Side chain by side chain: a nanobody against a winged helix-turn-helix protein

The target is a winged helix-turn-helix domain-containing protein from Streptosporangiaceae, possibly just one domain of it: MVGSQESAPQWRQDRARWKQAYDILRGQLERGEYKTGFPIPSLNQLEQQFPDLARNTIRKAVDRLEREGFVRAEVGVGTFVRPSDEWEPTGD

The starting binder is a nanobody (VHH) of 116 residues: QLQLVESGGGLVQAGGSLRLSCTASGSAAWMFWFRQGPGKEREFVAVINVSSGGLHYVDSVKGRFTISRDNAKNTLYLQMNSLKSEDTAVYYCAASVIGPDYQPYWGKGTRVTVSS

Folding the sequences together gives this model.
């Protein structure tokens, strides 16, 4: 039993960390864990959720989510979930 | 558990003004105004990022509504000017918090009626 109430995800060493973070966040979006029109966690909050990732790694994951239409950044405000009929995942 | 209490709703003539308030029982990372008009779905009106002060509005209220916050009182405001009949709605305060349980909190709403 290695359940930890506070643990960050266990990263695979043979895969890019930003892509793994993107897959986690994309999965959360696809399961509806973040509501349309509301923000996903900020970069500061994501750093707390992923304490072993650099800010730029997290930003790279979020940037891809935005390019694929899952979210839209409002500068200085937050990154907001778009309606699911606007999502265009590339399928890497 | 965050509690949000709205006030300031009422009846107002078209072209008039009204100021809504929302007092939060604790800290939030974002605070919002939403509204639900008769026979319509709840819709976004405005948001403030509490730490940055950044603001965003739905296009239909830009230039007429101003969202603001009093940090000392944990109180969110919506100044509504140049009111139109289509602004008639129940206005809801909402908030998102920092933490693992990422679900928004909602107030009970305050009714605004704009008469012609």
């Amino acid at each position: 039993m290695v359940g930890s109430q506070e643990s960050a995800p266990q990263w695979r060493q043979d895969r890019a960390r930003w892509k793994q973070a993107y897959d986690i966040l994309r999965g959360q979006l696809e399961r509806g864990e973040y509501k349309t029109g509301f923000p996903i966690p900020s970069l500061n909050q994501l750093e707390q959720q992923f304490p072993d990732l650099a800010r730029n790694t997290i930003r790279k994951a979020v940037d891809r989510l935005e390019r694929e239409g899952f979210v839209r950044a409002e500068v200085g405000v937050g990154t907001f979930v778009r309606p699911s009929d606007e999502w265009e995942p590339t399928g890497d | 558990q965050l509690q949000l209490v709205e006030s300031g709703g009422g009846l107002v003539q078209a072209g008039g003004s009204l100021r809504l308030s929302c007092t939060a029982s604790g800290s939030a990372a974002w605070m919002f105004w939403f509204r639900q008009g008769p026979g319509k779905e709840r819709e976004f009106v405005a948001v403030i990022n509490v730490s940055s002060g950044g603001l965003h509005y739905v296009d239909s209220v830009k230039g007429r509504f101003t969202i603001s916050r009093d940090n000392a009182k944990n109180t969110l405001y919506l100044q509504m000017n140049s009111l139109k009949s289509e602004d008639t709605a129940v206005y809801y305060c909402a908030a998102s918090v920092i933490g693992p349980d990422y679900q928004p909190y909602w107030g009970k709403g305050t009714r605004v009626t704009v008469s012609s």

The site is mostly a target loop running from Glu33 to Ser42, together with a strand-and-loop stretch from Glu74 to Phe80 and, in a helix, Gln45. At the start, the binder's Phe32, Phe34, Ala94, Pro104 and Trp106 gather around target Phe38, while its Trp30 and Tyr102 rest against target Pro39. Numbering is sequential along each chain and follows no antibody scheme.

All structures and effects here are computed predictions, and none has been measured in an experiment. Each mutant is built from and compared with the best design so far, called the template.

Say we engineer Q103K into the binder's CDR3 loop. Gain, loss, or no real change in binding?

Result: No real change is predicted, and the template keeps Gln103. The glutamine only grazes target Lys35, and the lysine finds no lasting partner. The position seems too loosely engaged for an added positive charge to matter.

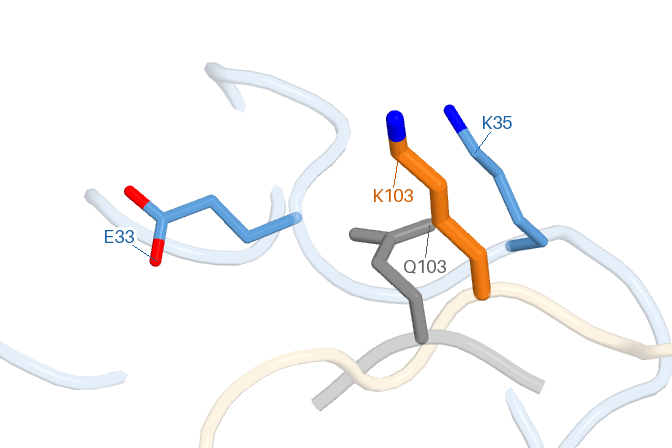
Q103K, with the old side chain in gray, the new one in orange, and target Glu33 and Lys35 in blue. Here and below, any dashes link polar atoms that lie close in one sampled model; the text goes by what most predictions agree on, which may be fewer bonds.

If S52N in CDR2 and P104I in CDR3 are made together, is the mutant a stronger or weaker binder?

Result: Stronger, by prediction, and it becomes the template. Asn52 keeps the serine's hydrogen bond to the backbone of target Gly76, and Ile104 lies against target Lys35 and Phe38 as the proline does. Elsewhere, binder Ile98 takes over from Tyr102 on target Pro41, and binder Ala94 leaves target Phe38. The fit may shift subtly, but neither mutation can be credited alone.

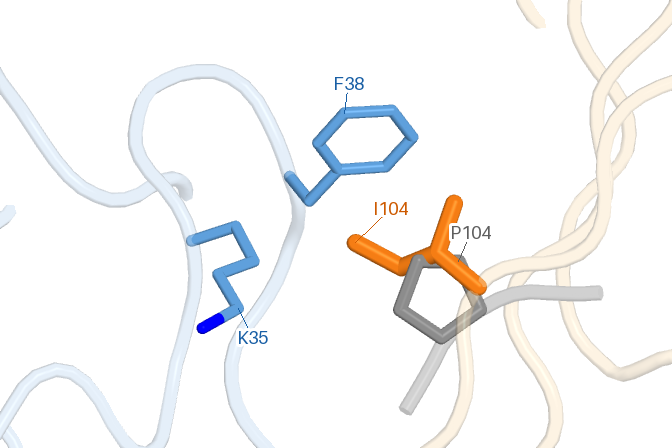
P104I beside target Lys35 and Phe38.

Relative to the template, would W30Y in CDR1 plus D101L in CDR3 be expected to raise or lower binding?

Result: Lower it, the model suggests, so neither is kept. Like Trp30, Tyr30 covers target Pro39 and hydrogen-bonds to the Val77 backbone, and it adds packing on Val77, Gly78 and Phe80. Binder Val47 loses target Val77, while binder Ala94 regains Phe38. Position 101 has no stable contact either way. A side chain touching more of the target is no guarantee of improvement, though either mutation could be responsible.

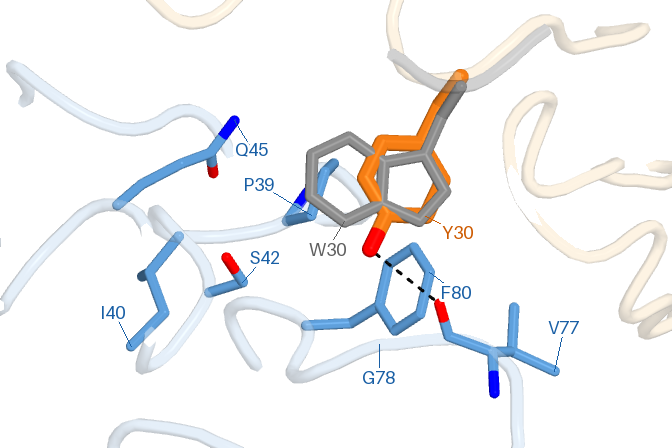
W30Y among target Pro39, Val77, Gly78 and Phe80.

Would one anticipate the CDR3 mutant P100L to bind less well than the template?

Result: Yes, much weaker binding is predicted. Neither proline nor leucine holds on to the target, but binder Val47 and Ile98 lose target Val77 and Pro41 respectively, while Ala94 picks up target Phe38. Proline restricts the backbone, so Pro100, which stays, may serve to shape the loop.

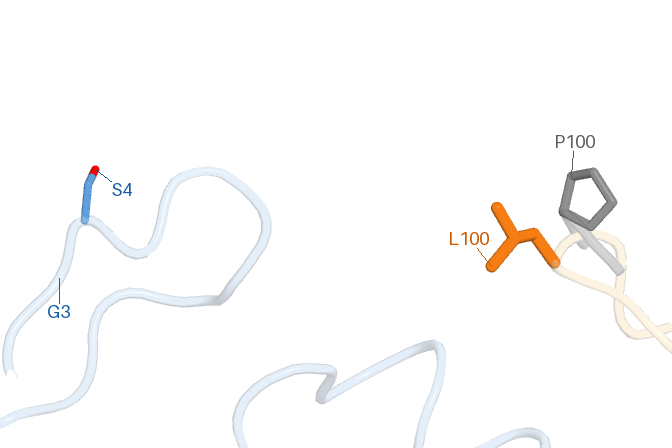
P100L with target Gly3 and Ser4.

Say we put D101E into the same loop. Gain, loss, or no real change?

Result: No real change in modelled binding, so Asp101 remains. Glutamate keeps the charge and adds a methylene group, and neither acid settles against the target, which probably makes the extra length harmless.

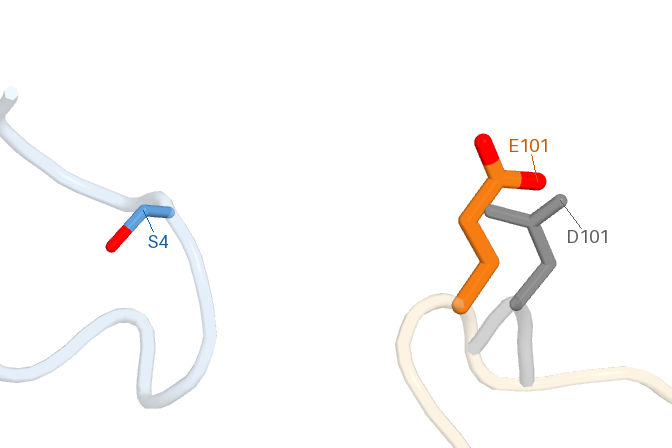
D101E with target Ser4.

If P100G is made, would you call the mutant a stronger or weaker binder?

Result: Far weaker in the prediction, and it is set aside. Position 100 again lacks a steady contact, and binder Ala94 gaining target Phe38 does not explain the drop. With both bulky leucine and flexible glycine faring badly, proline's backbone constraint is the likeliest thing missing.

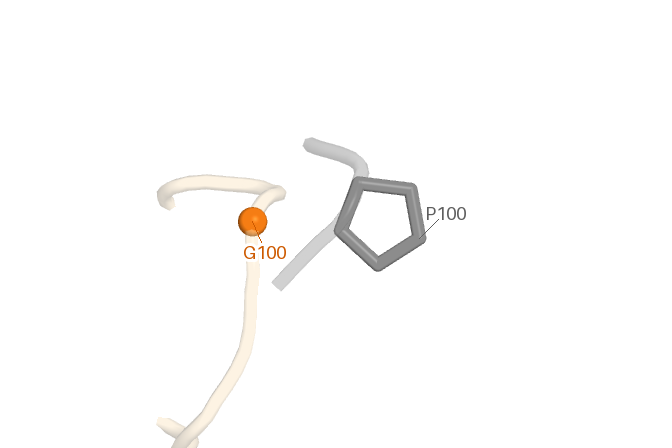
P100G, with the old binder laid onto the new pose and no target residue close enough to draw.

Would F32W, just after CDR1, be expected to raise or lower binding?

Result: Lower it sharply, according to the model. Phe32 fits against target Phe38, Pro39 and Phe80, whereas the tryptophan mutant cannot be placed reliably on the target. The larger double ring may crowd this hydrophobic patch. Phe32 stays.

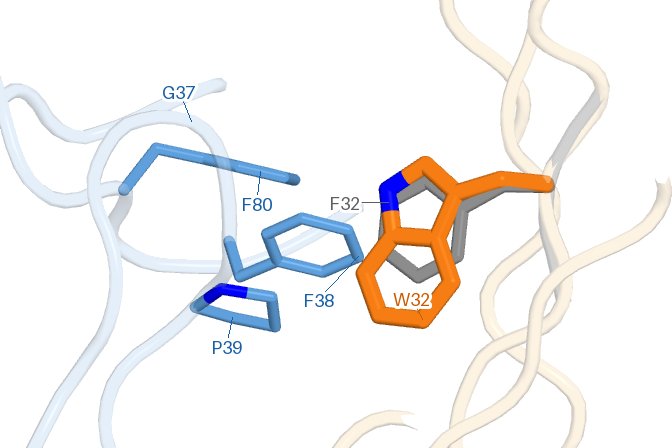
F32W laid onto the earlier design's pose, near target Phe38, Pro39 and Phe80.

Would one anticipate the CDR1 mutant A29D to bind less well than the template?

Result: No; much better binding is predicted, and this is the new template. Ala29 only brushes target Gln45, while Asp29 hydrogen-bonds to it. A carboxylate is a good acceptor for a glutamine amide, so the gain plausibly comes from turning a near miss into a specific polar contact.

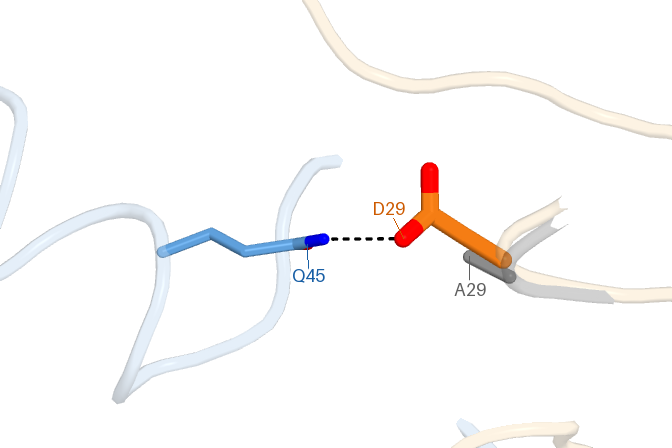
A29D beside target Gln45.

Say we engineer I98R into CDR3. Gain, loss, or no real change?

Result: A large predicted loss, so Ile98 is retained. The isoleucine leans on target Pro41 and Gln45, and with arginine no trustworthy complex emerges. A long, charged side chain is probably a poor substitute for compact nonpolar packing against a proline ring.

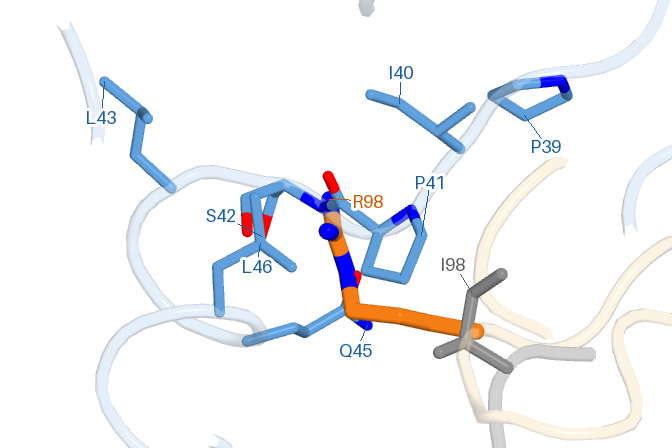
I98R laid onto the earlier design's pose, near target Pro41, Ser42 and Gln45.

If W30S is made, is the mutant a stronger or weaker binder?

Result: Much weaker, as computed, and Trp30 stays. Tryptophan both covers target Pro39 and hydrogen-bonds to the Val77 backbone. The serine mutant's position on the target is uncertain, but so short a side chain is unlikely to span these two parts of the site.

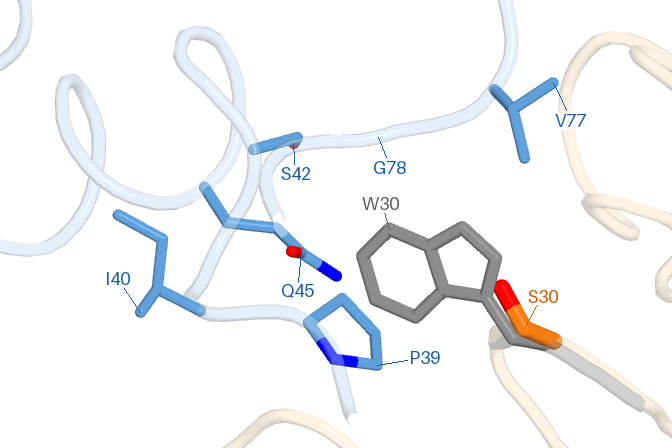
W30S laid onto the earlier design's pose, near target Pro39, Val77 and Gly78.

Relative to the template, would G54S in CDR2 raise or lower binding?

Result: It is expected to lower it greatly, so Gly54 is kept. Glycine skims target Gly76 and Val77. Serine presses on Val77, and binder Ala94 gains target Phe38, so the contacts do not account for the loss. The loop may need a backbone shape that glycine adopts most easily.

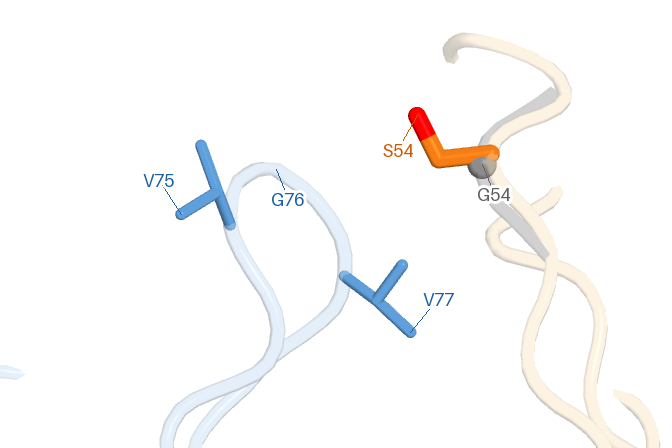
G54S, with the old binder laid onto the new pose, beside target Val75, Gly76 and Val77.

Would one anticipate S96Y, near the start of CDR3, to weaken binding?

Result: Yes, far weaker binding is predicted, and the mutant is dropped. Ser96 makes only glancing contact with target Phe38 and Pro39. Tyr96 sits against both and hydrogen-bonds to the Pro39 backbone. These apparently useful contacts leave the outcome unexplained, although fitting in a large, rigid ring may strain its surroundings.

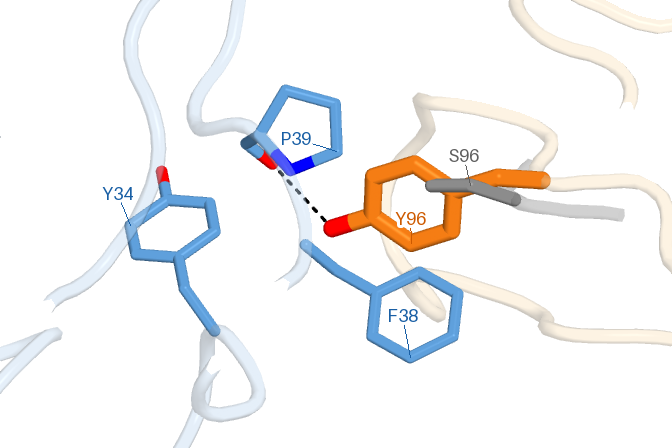
S96Y with target Tyr34, Phe38 and Pro39.

Say we combine W30Y with H56Y, at the far edge of CDR2. Gain, loss, or no real change?

Result: A predicted loss, and the template stands. Tyr30 again keeps the tryptophan's contacts and spreads onto target Val77, Gly78 and Phe80. Tyr56 still touches target Glu74 and reaches Val77, but lacks the histidine's hydrogen bond to Glu74. That missing bond may matter, or Tyr30 may burden both double mutants that carry it. Neither mutation is tested alone.

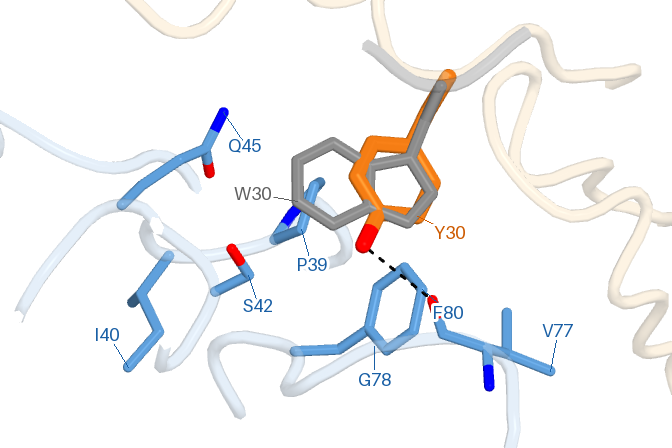
W30Y in this double mutant, with target Pro39, Val77, Gly78 and Phe80.

If N49D is made in CDR2, would you call the mutant stronger or weaker?

Result: Far weaker in the model, which finds no convincing bound arrangement. Asn49, which stays, nestles against target Val77 and hydrogen-bonds to its backbone. Aspartate has nearly the same shape but trades the amide's donor group for a negative charge, which would be unwelcome if the partner is a backbone carbonyl.

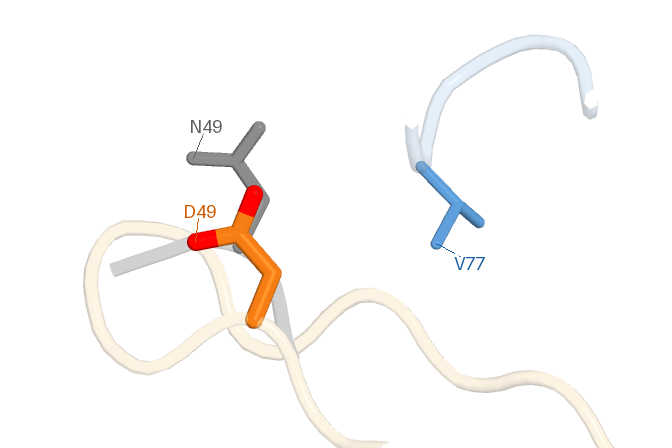
N49D with target Val77.

Would D29E be expected to raise or lower binding to the target?

Result: Lower it, and by a wide computed margin, so Asp29 remains. Its hydrogen bond to target Gln45 gives way to a faint touch from Glu29. The charge is unchanged, which suggests that reach and geometry are what set aspartate apart from both glutamate and alanine.

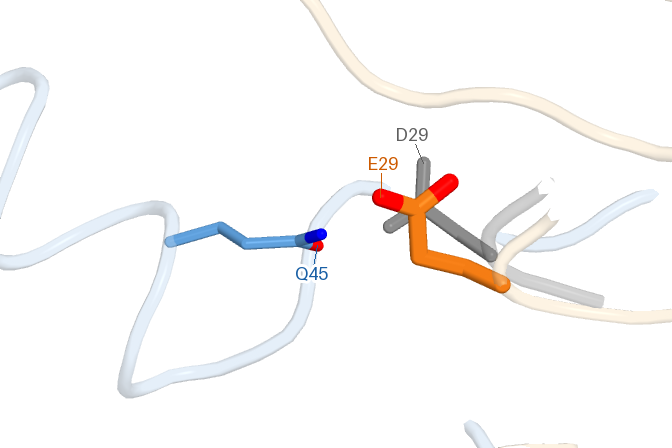
D29E beside target Gln45.

Would one anticipate the CDR3 mutant Y102E to bind less well than the template?

Result: Yes, much weaker binding is expected, and no dependable pose is found. In the template, Tyr102 lies along target Tyr34 and Lys35 and hydrogen-bonds to the Pro39 backbone. An acid might look like a match for that lysine, but it apparently cannot replace a broad aromatic surface. Tyr102 is kept.

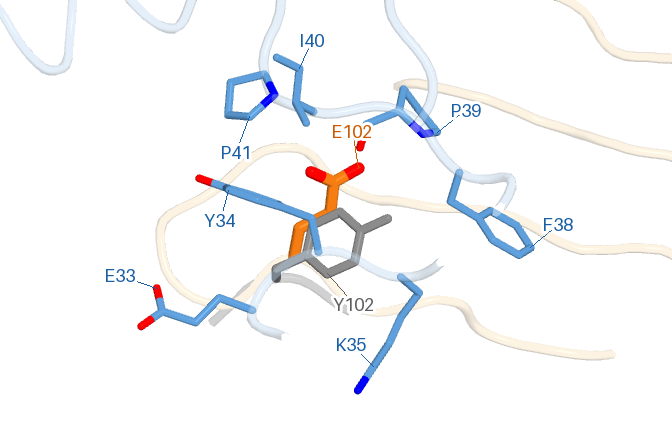
Y102E laid onto the earlier design's pose, near target Tyr34, Lys35 and Pro39.

Say we engineer S96L into the binder. Gain, loss, or no real change?

Result: A predicted gain, and the mutant becomes the template. Where serine hardly reaches target Phe38 and Pro39, Leu96 packs against Pro39. Binder Tyr102 adds a hydrogen bond to the backbone of target Lys35, while binder Phe32 lets go of target Phe80. Leucine may offer nonpolar surface that serine lacks without the rigid bulk of tyrosine.

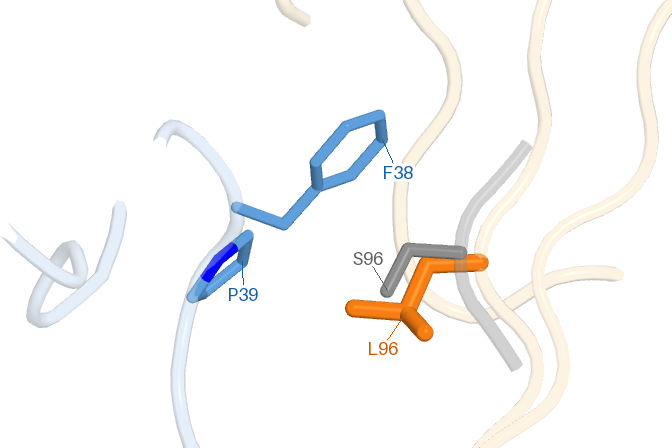
S96L beside target Phe38 and Pro39.

If F32V is made, is the mutant a stronger or weaker binder?

Result: Weaker, by prediction, so Phe32 is retained. Phenylalanine touches target Phe38 and Pro39, but valine reaches only Phe38. Binder Val47 and Ala94 gain target Phe80 and Phe38 respectively, apparently without making up the difference. Taken with the tryptophan mutant, this suggests a space sized for phenylalanine.

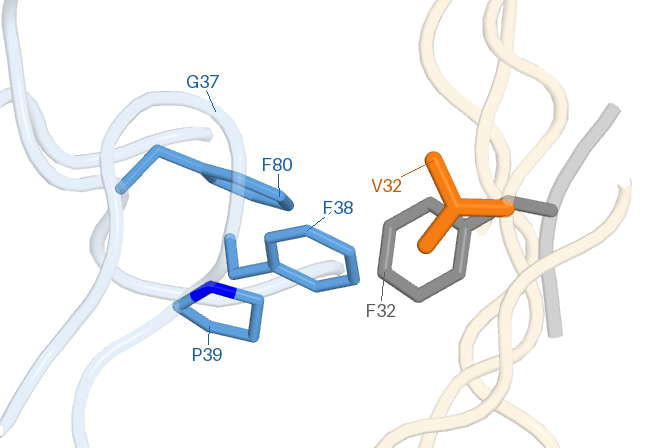
F32V near target Phe38, Pro39 and Phe80.

The best design of the series carries A29D, S52N, S96L and P104I, and is predicted to bind far better than the start: QLQLVESGGGLVQAGGSLRLSCTASGSADWMFWFRQGPGKEREFVAVINVSNGGLHYVDSVKGRFTISRDNAKNTLYLQMNSLKSEDTAVYYCAALVIGPDYQIYWGKGTRVTVSS

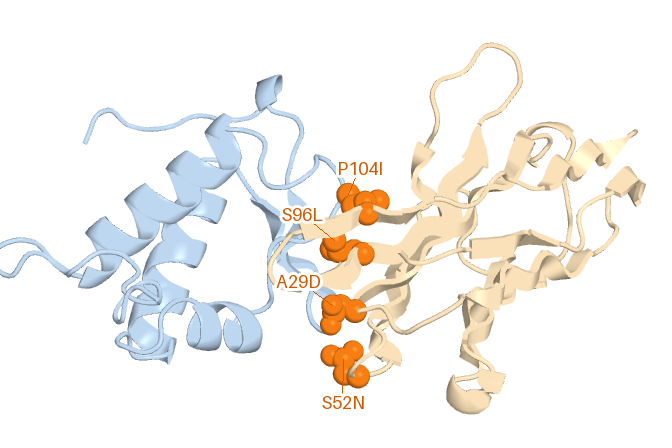
The whole final complex, with the target in pale blue, the binder in pale orange, and side chains that differ from the start as orange spheres.

What does this target want from a binder? The predictions favor a closely fitted hydrophobic surface around its Phe38 and Pro39, supplied by binder Trp30, Phe32, Phe34, Leu96, Ile104 and Trp106. Among the side chains tried, they prefer tryptophan at 30, phenylalanine at 32 and a medium-sized aliphatic residue at 96. Alongside that core, they favor aromatic Tyr102 against target Tyr34 and Lys35, and nonpolar Ile98 against target Pro41 and Gln45.

They also favor well-placed hydrogen bonds from binder to target: Asp29 to Gln45, and Asn49 to the Val77 backbone. Binder Asn52 and His56 bond to the target's Gly76 backbone and Glu74 respectively, though their individual worth, like that of Ile104, is not isolated. Binder Pro100 and Gly54 are best kept despite making little contact, probably for loop shape, while positions 101 and 103 tolerate the single mutations tried.

The predictions argue against swapping in a charge like those tried at binder positions 49, 98 and 102, placing oversized rings at 32 or 96, shrinking 30 or 32, and lengthening the acid at 29. Throughout, a side chain's size and fit appear to count for more than how much of the target it touches.